# Designing a minibinder for an antitoxin domain

A glutamate juts from one of the target's helices, a negative charge with methionines and an arginine for neighbours. The target is an antitoxin Xre/MbcA/ParS-like toxin-binding domain-containing protein from Gammaproteobacteria, and the binder is a three-helix minibinder of 63 residues.

Target sequence: MHKEQDIEINCTRAGPMLMKLFRHWQISTGEQLSLLGLPQDDRAALAKYRNGQPIADDRDKMERVGMLLGIHKSLRLLFPHNRELAYGWMTQPNLAFQGATPVELIGEQGMAGLSMVQAYLDVQKAGSV

Starting binder: RSPEERALERQFRRFLRRFLDDHGGEDDFSPDIRRRYEAFLDVFPFLKAVLTGDEDAFDRFLA

Co-folded model of the target and the binder:
């Protein structure tokens, strides 16, 4: 049971490090907002994470980060010899999502969309074994 | 254990506790919630890199 001194790790680099993933995926600011569950007009919140606001204090954002890392891990496993395909997958229209990109699905469905994308990739990994 | 590792452990336990509380415990997980929980555990080493600012480990994961 801690007091005011039981504060989170000051992970000021977590936001900038997450931005590295977004740069690999080559996604726009609007798409980054969608993946983090931020309103499209809330560029200030995104800028705060880019400038070191700790993500771990926000449970929804923390969960989203975990899911996004899981997606990248799955893509690395599915495309171990073609990073262009792995990095580009999140912005490619997909028939399993009725022509939406994975980013669009997540923007429309939130956490459920993240789960749907991960479930799709889990099936693909099982088929590639 | 370093103060950073202890703080990370507290943040991780707090996150897991909130997740379990929100969803009634592991025995009550829907298939969707179970998938999210397991995915999160699977990536914990990489999430640890993010939470501790270990940029070298994270860059290796991204590459």
């Amino acid at each position: 049971m801690h007091k005011e001194q039981d504060i989170e790790i000051n992970c000021t680099r977590a936001g900038p490090m997450l931005m590295k993933l977004f740069r690999h995926w080559q996604i726009s600011t609007g798409e980054q907002l969608s993946l983090l569950g931020l309103p499209q007009d809330d560029r200030a919140a995104l800028a705060k994470y880019r400038n070191g606001q700790p993500i771990a204090d926000d449970r929804d954002k923390m969960e989203r980060v975990g899911m996004l890392l899981g997606i990248h891990k799955s893509l690395r496993l599915l495309f171990p010899h073609n990073r262009e395909l792995a990095y580009g997958w999140m912005t490619q229209p997909n028939l399993a999502f009725q022509g939406a990109t994975p980013v669009e699905l997540i923007g429309e469905q939130g956490m459920a969309g993240l789960s749907m994308v991960q479930a799709y990739l889990d099936v693909q990994k099982a088929g590639s074994v | 254990r370093s103060p950073e590792e202890r703080a990370l452990e507290r943040q991780f336990r707090r996150f897991l506790r909130r997740f379990l509380d929100d969803h009634g415990g592991e025995d009550d997980f829907s298939p969707d919630i179970r998938r999210r929980y397991e995915a999160f555990l699977d990536v914990f080493p990489f999430l640890k890199a993010v939470l501790t600012g270990d940029e070298d480990a994270f860059d290796r994961f991204l590459a």

All structures and binding changes here are a model's predictions, not measurements. Each design makes changes to the best binder so far, called the reference.

## The central helix and the tail

Is complex formation predicted to be favoured or disfavoured by D32E+D42N+A63N? Favoured, and this design becomes the reference. The backbone of N63 keeps alanine's hydrogen bond to target R83 and also reaches target R76. Meanwhile, position 32 loses its hydrogen bond to target S115, and position 42 its salt bridge to target K73. Better anchoring of the tail may outweigh those losses, though no change is tested alone.

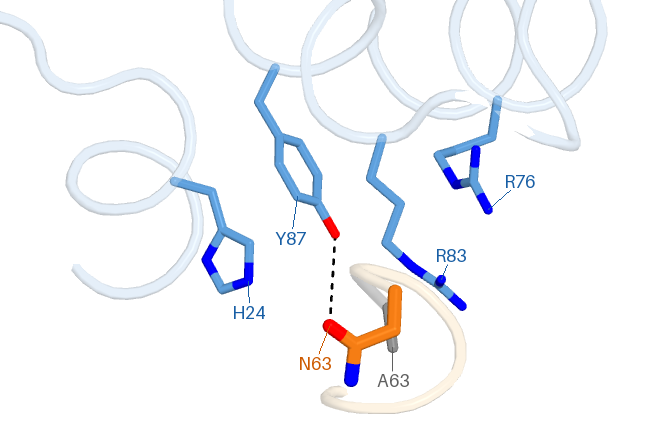
A63N near target H24, R76, R83 and Y87, with the old side chain gray, the new one orange and target residues blue. These views use one predicted model apiece and draw its polar contacts as dashes; the text counts only contacts that most of the models share.

Weaker or stronger in prediction: the binder with E55D+F58Y? Much weaker, with no reliable placement on the target, so the reference stays. Binder E55 forms salt bridges with target R13 and K20, while F58 rests against target M17, K20 and L69. The shorter aspartate may fall short of its partners, and tyrosine's hydroxyl may suit the greasy patch poorly.

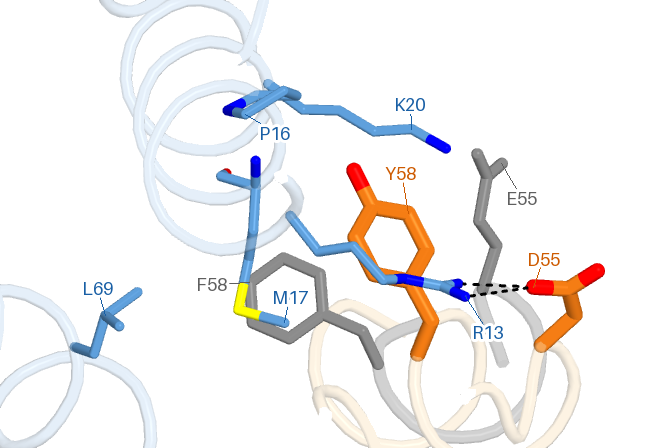
E55D+F58Y with target R13, M17, K20 and L69.

Is A39G+F46L likely to harm predicted binding? No, it likely helps, and both changes are kept. The smaller residues make less contact: G39 only grazes target G66 and M67, and L46 brushes target M17 and L69, where phenylalanine also covers A14 and V65. Binder R35, V43 and L47 gain packing, so removing bulk may let the central helix settle differently.

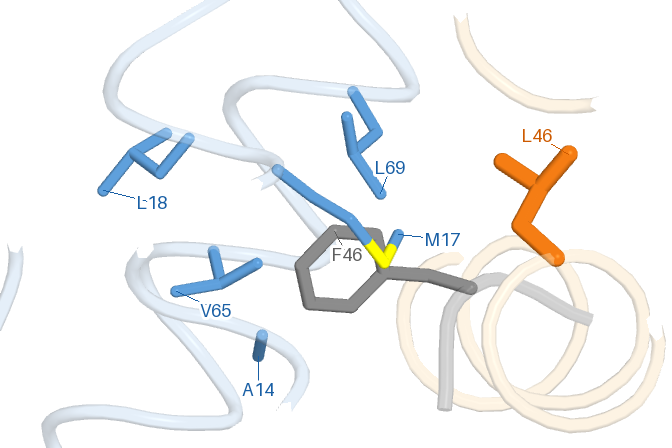
F46L with target A14, M17, V65 and L69.

Does the model favour or disfavour the complex with R35E+R36E+F58S? It strongly disfavours it and finds no dependable pose, so the changes are dropped. In the reference, binder R35 and R36 pair with target D122 and E63, respectively. Glutamates would turn that attraction into repulsion, and serine would give up most of F58's hydrophobic surface. Any of these could explain the loss.

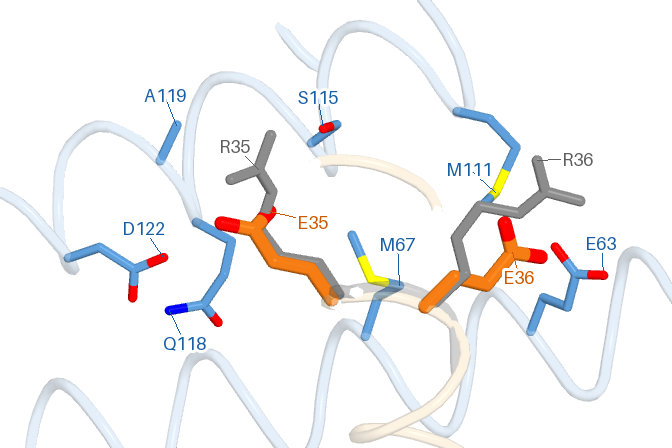
R35E+R36E overlaid on the reference pose, with target E63, S115 and D122.

Is the binder with F40L expected to be weaker or stronger? Stronger, and it becomes the reference. Leucine lies against target M62 and E63 just as phenylalanine does, so the local contacts do not explain the gain. Nearby, binder N42 acquires hydrogen bonds to target K73 and the backbone of G66, although some packing elsewhere is lost. The smaller side chain may seat the helix better.

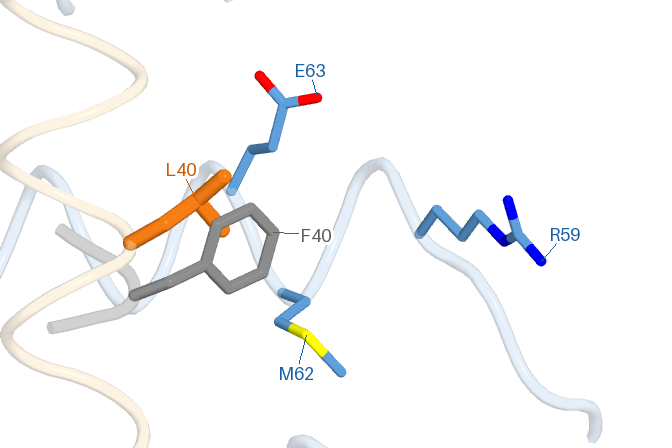
F40L with target R59, M62 and E63.

## The hydrophobic face and the first helix

Is L47I+A49D+F58Q likely to hurt modelled binding? Yes, severely, and the reference stands. The binder shifts, and I47 meets target G66 and L69, whereas leucine skims I9 and N10. D49 finds no lasting partner, and Q58 keeps target M17 but loses L69. Added polarity near M17 may be what displaces the binder.

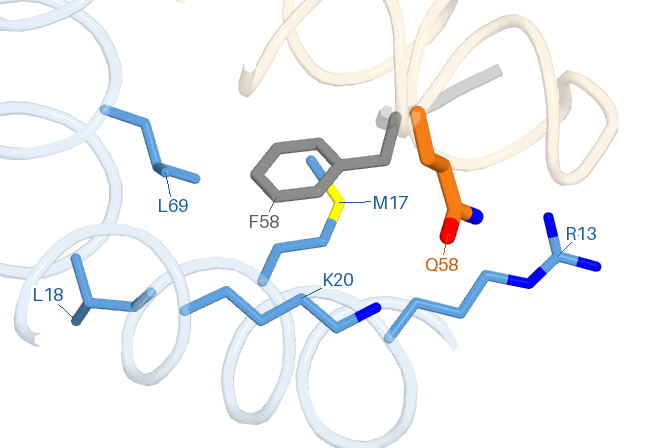
F58Q with target M17, K20 and L69.

Is the computed complex favoured or disfavoured by Q11H+L47H? Disfavoured, so neither change is kept. Both histidines actually gain contacts: H11 hydrogen-bonds to the backbone of target E8, and H47 leans on target R13 and A14. However, binder N42, L46 and E55 lose packing, which suggests that the local gains come at a cost elsewhere.

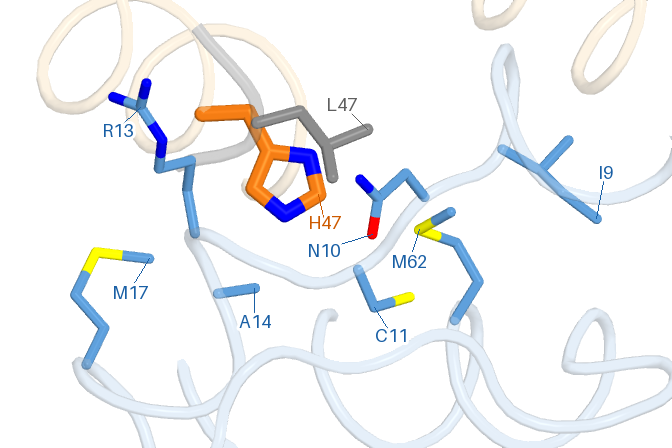
L47H with target I9, N10, R13 and A14.

Weaker or stronger, as modelled: the binder with Q11M+D59E+F61I? Stronger, and all three changes carry forward. Where Q11 has no consistent partner, methionine nestles against target E8, T12 and M62. E59 preserves the salt bridge to target K20, and I61 gives up the ring's packing but bonds through its backbone to target H72 and R76. The flexible, nonpolar M11 is a plausible contributor, though its effect is not isolated.

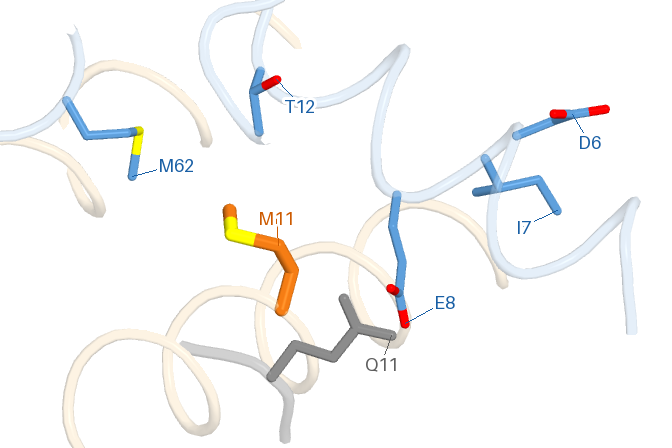
Q11M with target E8, T12 and M62.

Is F15E+I33A expected to harm binding? Yes, greatly: no convincing complex emerges, and the design is set aside. Binder F15 covers target R59 and M62. Glutamate could in principle pair with the arginine, but it would replace the ring poorly against methionine. Binder I33 has no stable target contact, so any cost of trimming it may lie in the binder's own fold.

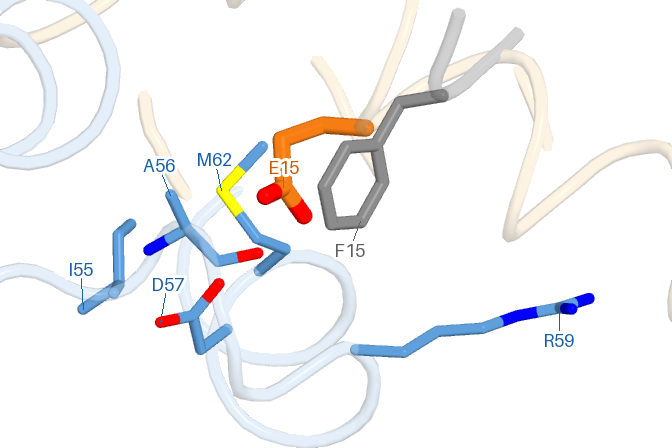
F15E overlaid on the reference pose, with target R59 and M62.

Does V50I+F58L favour or disfavour predicted complex formation? It favours it, giving a new reference. Valine only skirts target R13 and P16, but the larger I50 reaches target M17. L58 stays on that methionine while letting go of target P16 and K20. Aliphatic side chains gathered around M17 seem to suit this patch, even though binder E59 loses its salt bridge.

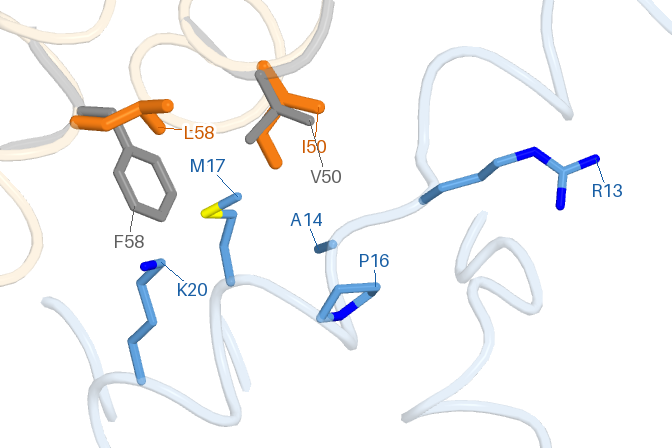
V50I+F58L with target P16, M17 and K20.

## Around target E63 and S115

Is predicted binding weaker or stronger with E32F+L40Q? Far weaker, with no trustworthy pose, so the reference is unchanged. Binder E32 rests on target S115, where a bulky ring may not fit. Glutamine at position 40 would put a polar amide where leucine meets target M62. Either change could be responsible.

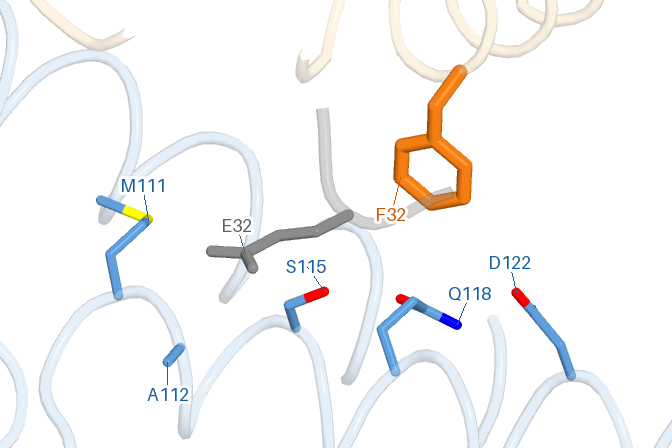
E32F overlaid on the reference pose, with target M111, S115 and Q118.

Is R14N+L40T+L47D likely to damage computed binding? Yes, badly. The model cannot place the binder with confidence, and the changes are discarded. Asparagine removes the charge that pairs with target E8, threonine offers target M62 less nonpolar surface, and aspartate puts a charge where leucine touches target T12 and A14. These costs may add up.

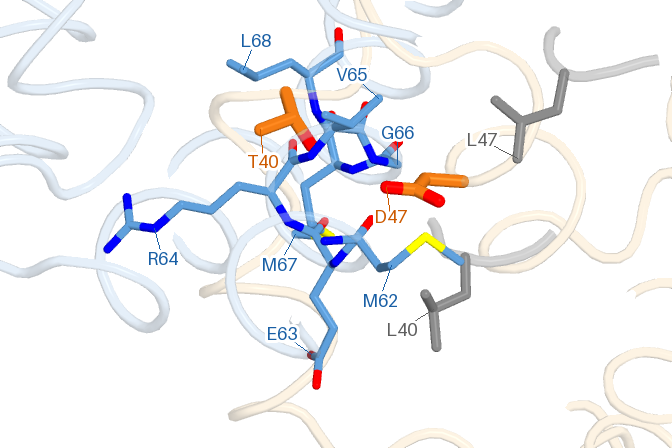
L40T+L47D overlaid on the reference pose, with target M62, E63, V65 and G66.

Is the modelled complex favoured or disfavoured by R35G+R36K+L40K? Heavily disfavoured, with no settled arrangement, and the reference holds. Glycine cannot reproduce R35's hydrogen bonds to target S115 and may loosen the helix. K36 keeps the charge that attracts target E63 but lacks arginine's broad bonding group. K40 might also reach E63, yet probably suits the neighbouring M62 poorly.

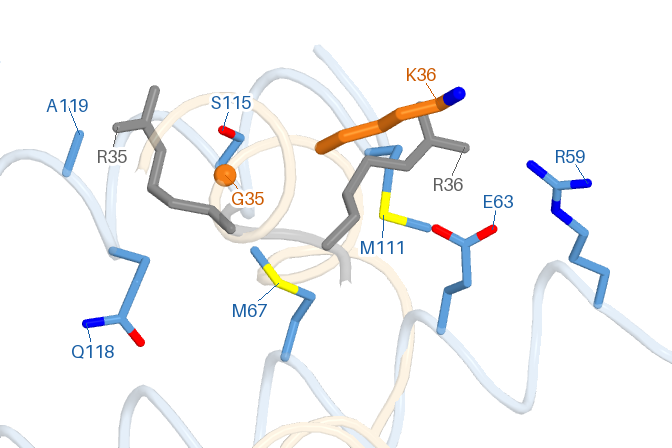
R35G+R36K overlaid on the reference pose, with target E63, M111 and S115.

## The tail and the flanking contacts

Weaker or stronger, by prediction: the binder with L62Q? Much weaker, with no credible docking, so leucine stays. Binder L62 lies on target M17 while its backbone bonds to target H24 and H72. Glutamine could offer the same backbone bonds, so this lone change suggests that the hydrophobic side chain holds the tail in place.

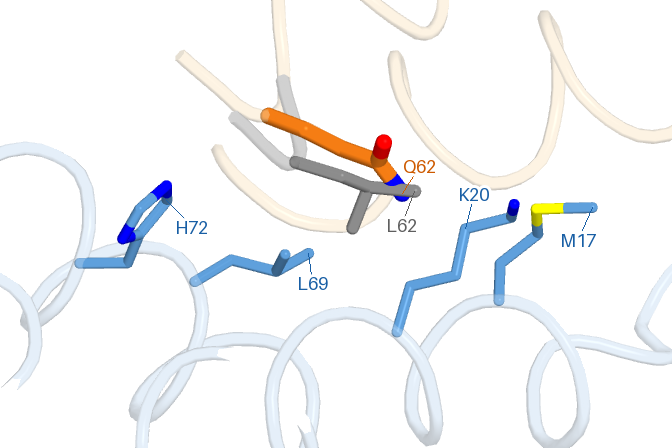
L62Q overlaid on the reference pose, with target M17 and H72.

Is R36Y+L51R predicted to harm binding? Yes, sharply. Its pose is uncertain, and it is not adopted. Tyrosine cannot replace R36's salt bridge to target E63, and arginine brings a long, charged side chain to the spot where L51 meets target C11. Both could contribute.

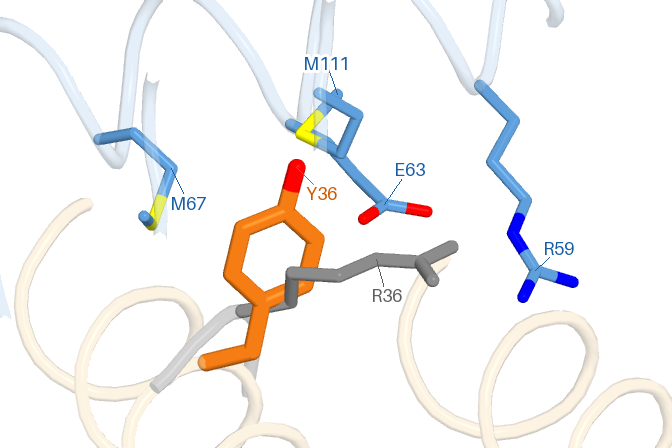
R36Y overlaid on the reference pose, with target R59, E63 and M111.

Is complex formation expected to be favoured or disfavoured by L51P+N63K? Strongly disfavoured, with no well-defined complex, so the reference remains. Proline probably distorts the central helix and sacrifices leucine's contact with target C11. Lysine may lose N63's hydrogen bond to target H24 while adding positive charge near target R76 and R83.

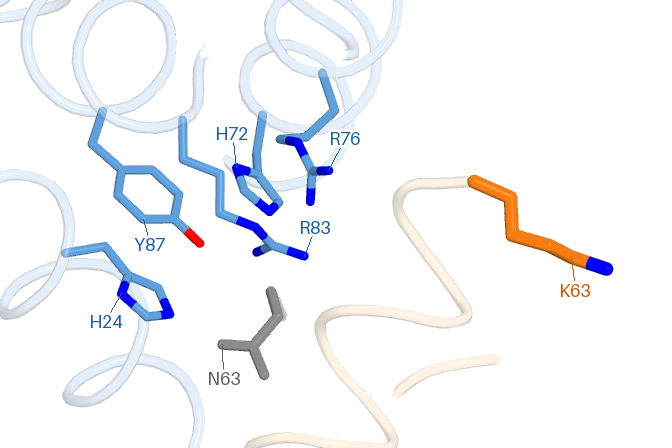
N63K overlaid on the reference pose, with target H24, R76 and R83.

## The whole interface

The best design is the reference reached with V50I+F58L. In all, it carries Q11M+D32E+A39G+F40L+D42N+F46L+V50I+F58L+D59E+F61I+A63N. Its predicted binding is far better than the starting binder's, and its interface is modelled with confidence.

Best binder: RSPEERALERMFRRFLRRFLDDHGGEDDFSPEIRRRYEGLLNVFPLLKAILTGDEDALERILN

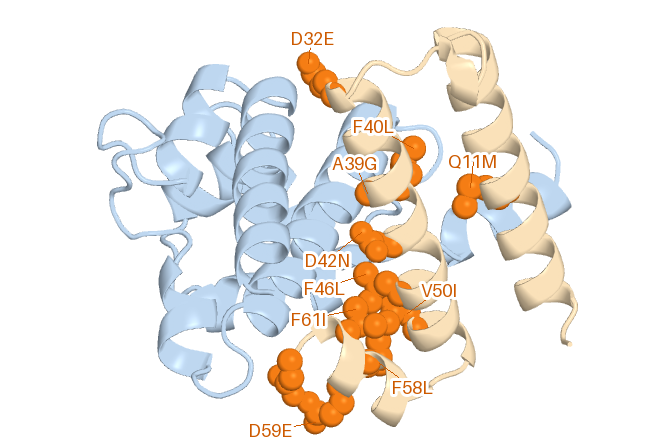
The whole final complex, with the target pale blue, the binder pale orange and side chains that differ from the start as orange spheres.

What does this target want from a binder? The predictions favour nonpolar cover for two of its methionines. Binder M11, F12, F15, L40 and V43 surround target M62, while binder I50, L58 and L62 gather on target M17. The clearest evidence is for leucine, which beats phenylalanine at position 40 and glutamine at 62. Aliphatic residues also replace rings at 46, 58 and 61, though always alongside other changes.

Around that core, the predictions favour matched polar partners: binder R36 with target E63, binder R35 with target S115, binder R10 and R14 with target E8, and binder D22 with target R59. The tail's backbone bonds to target H24, H72, R76, R83 and Y87.

They argue against polar or charged residues at binder positions 15, 40, 47, 51, 58 and 62, against replacing the arginines at 35 and 36, and against proline in the central helix. Except at position 62, these warnings rest on combined changes, so the blame on any one residue remains an inference.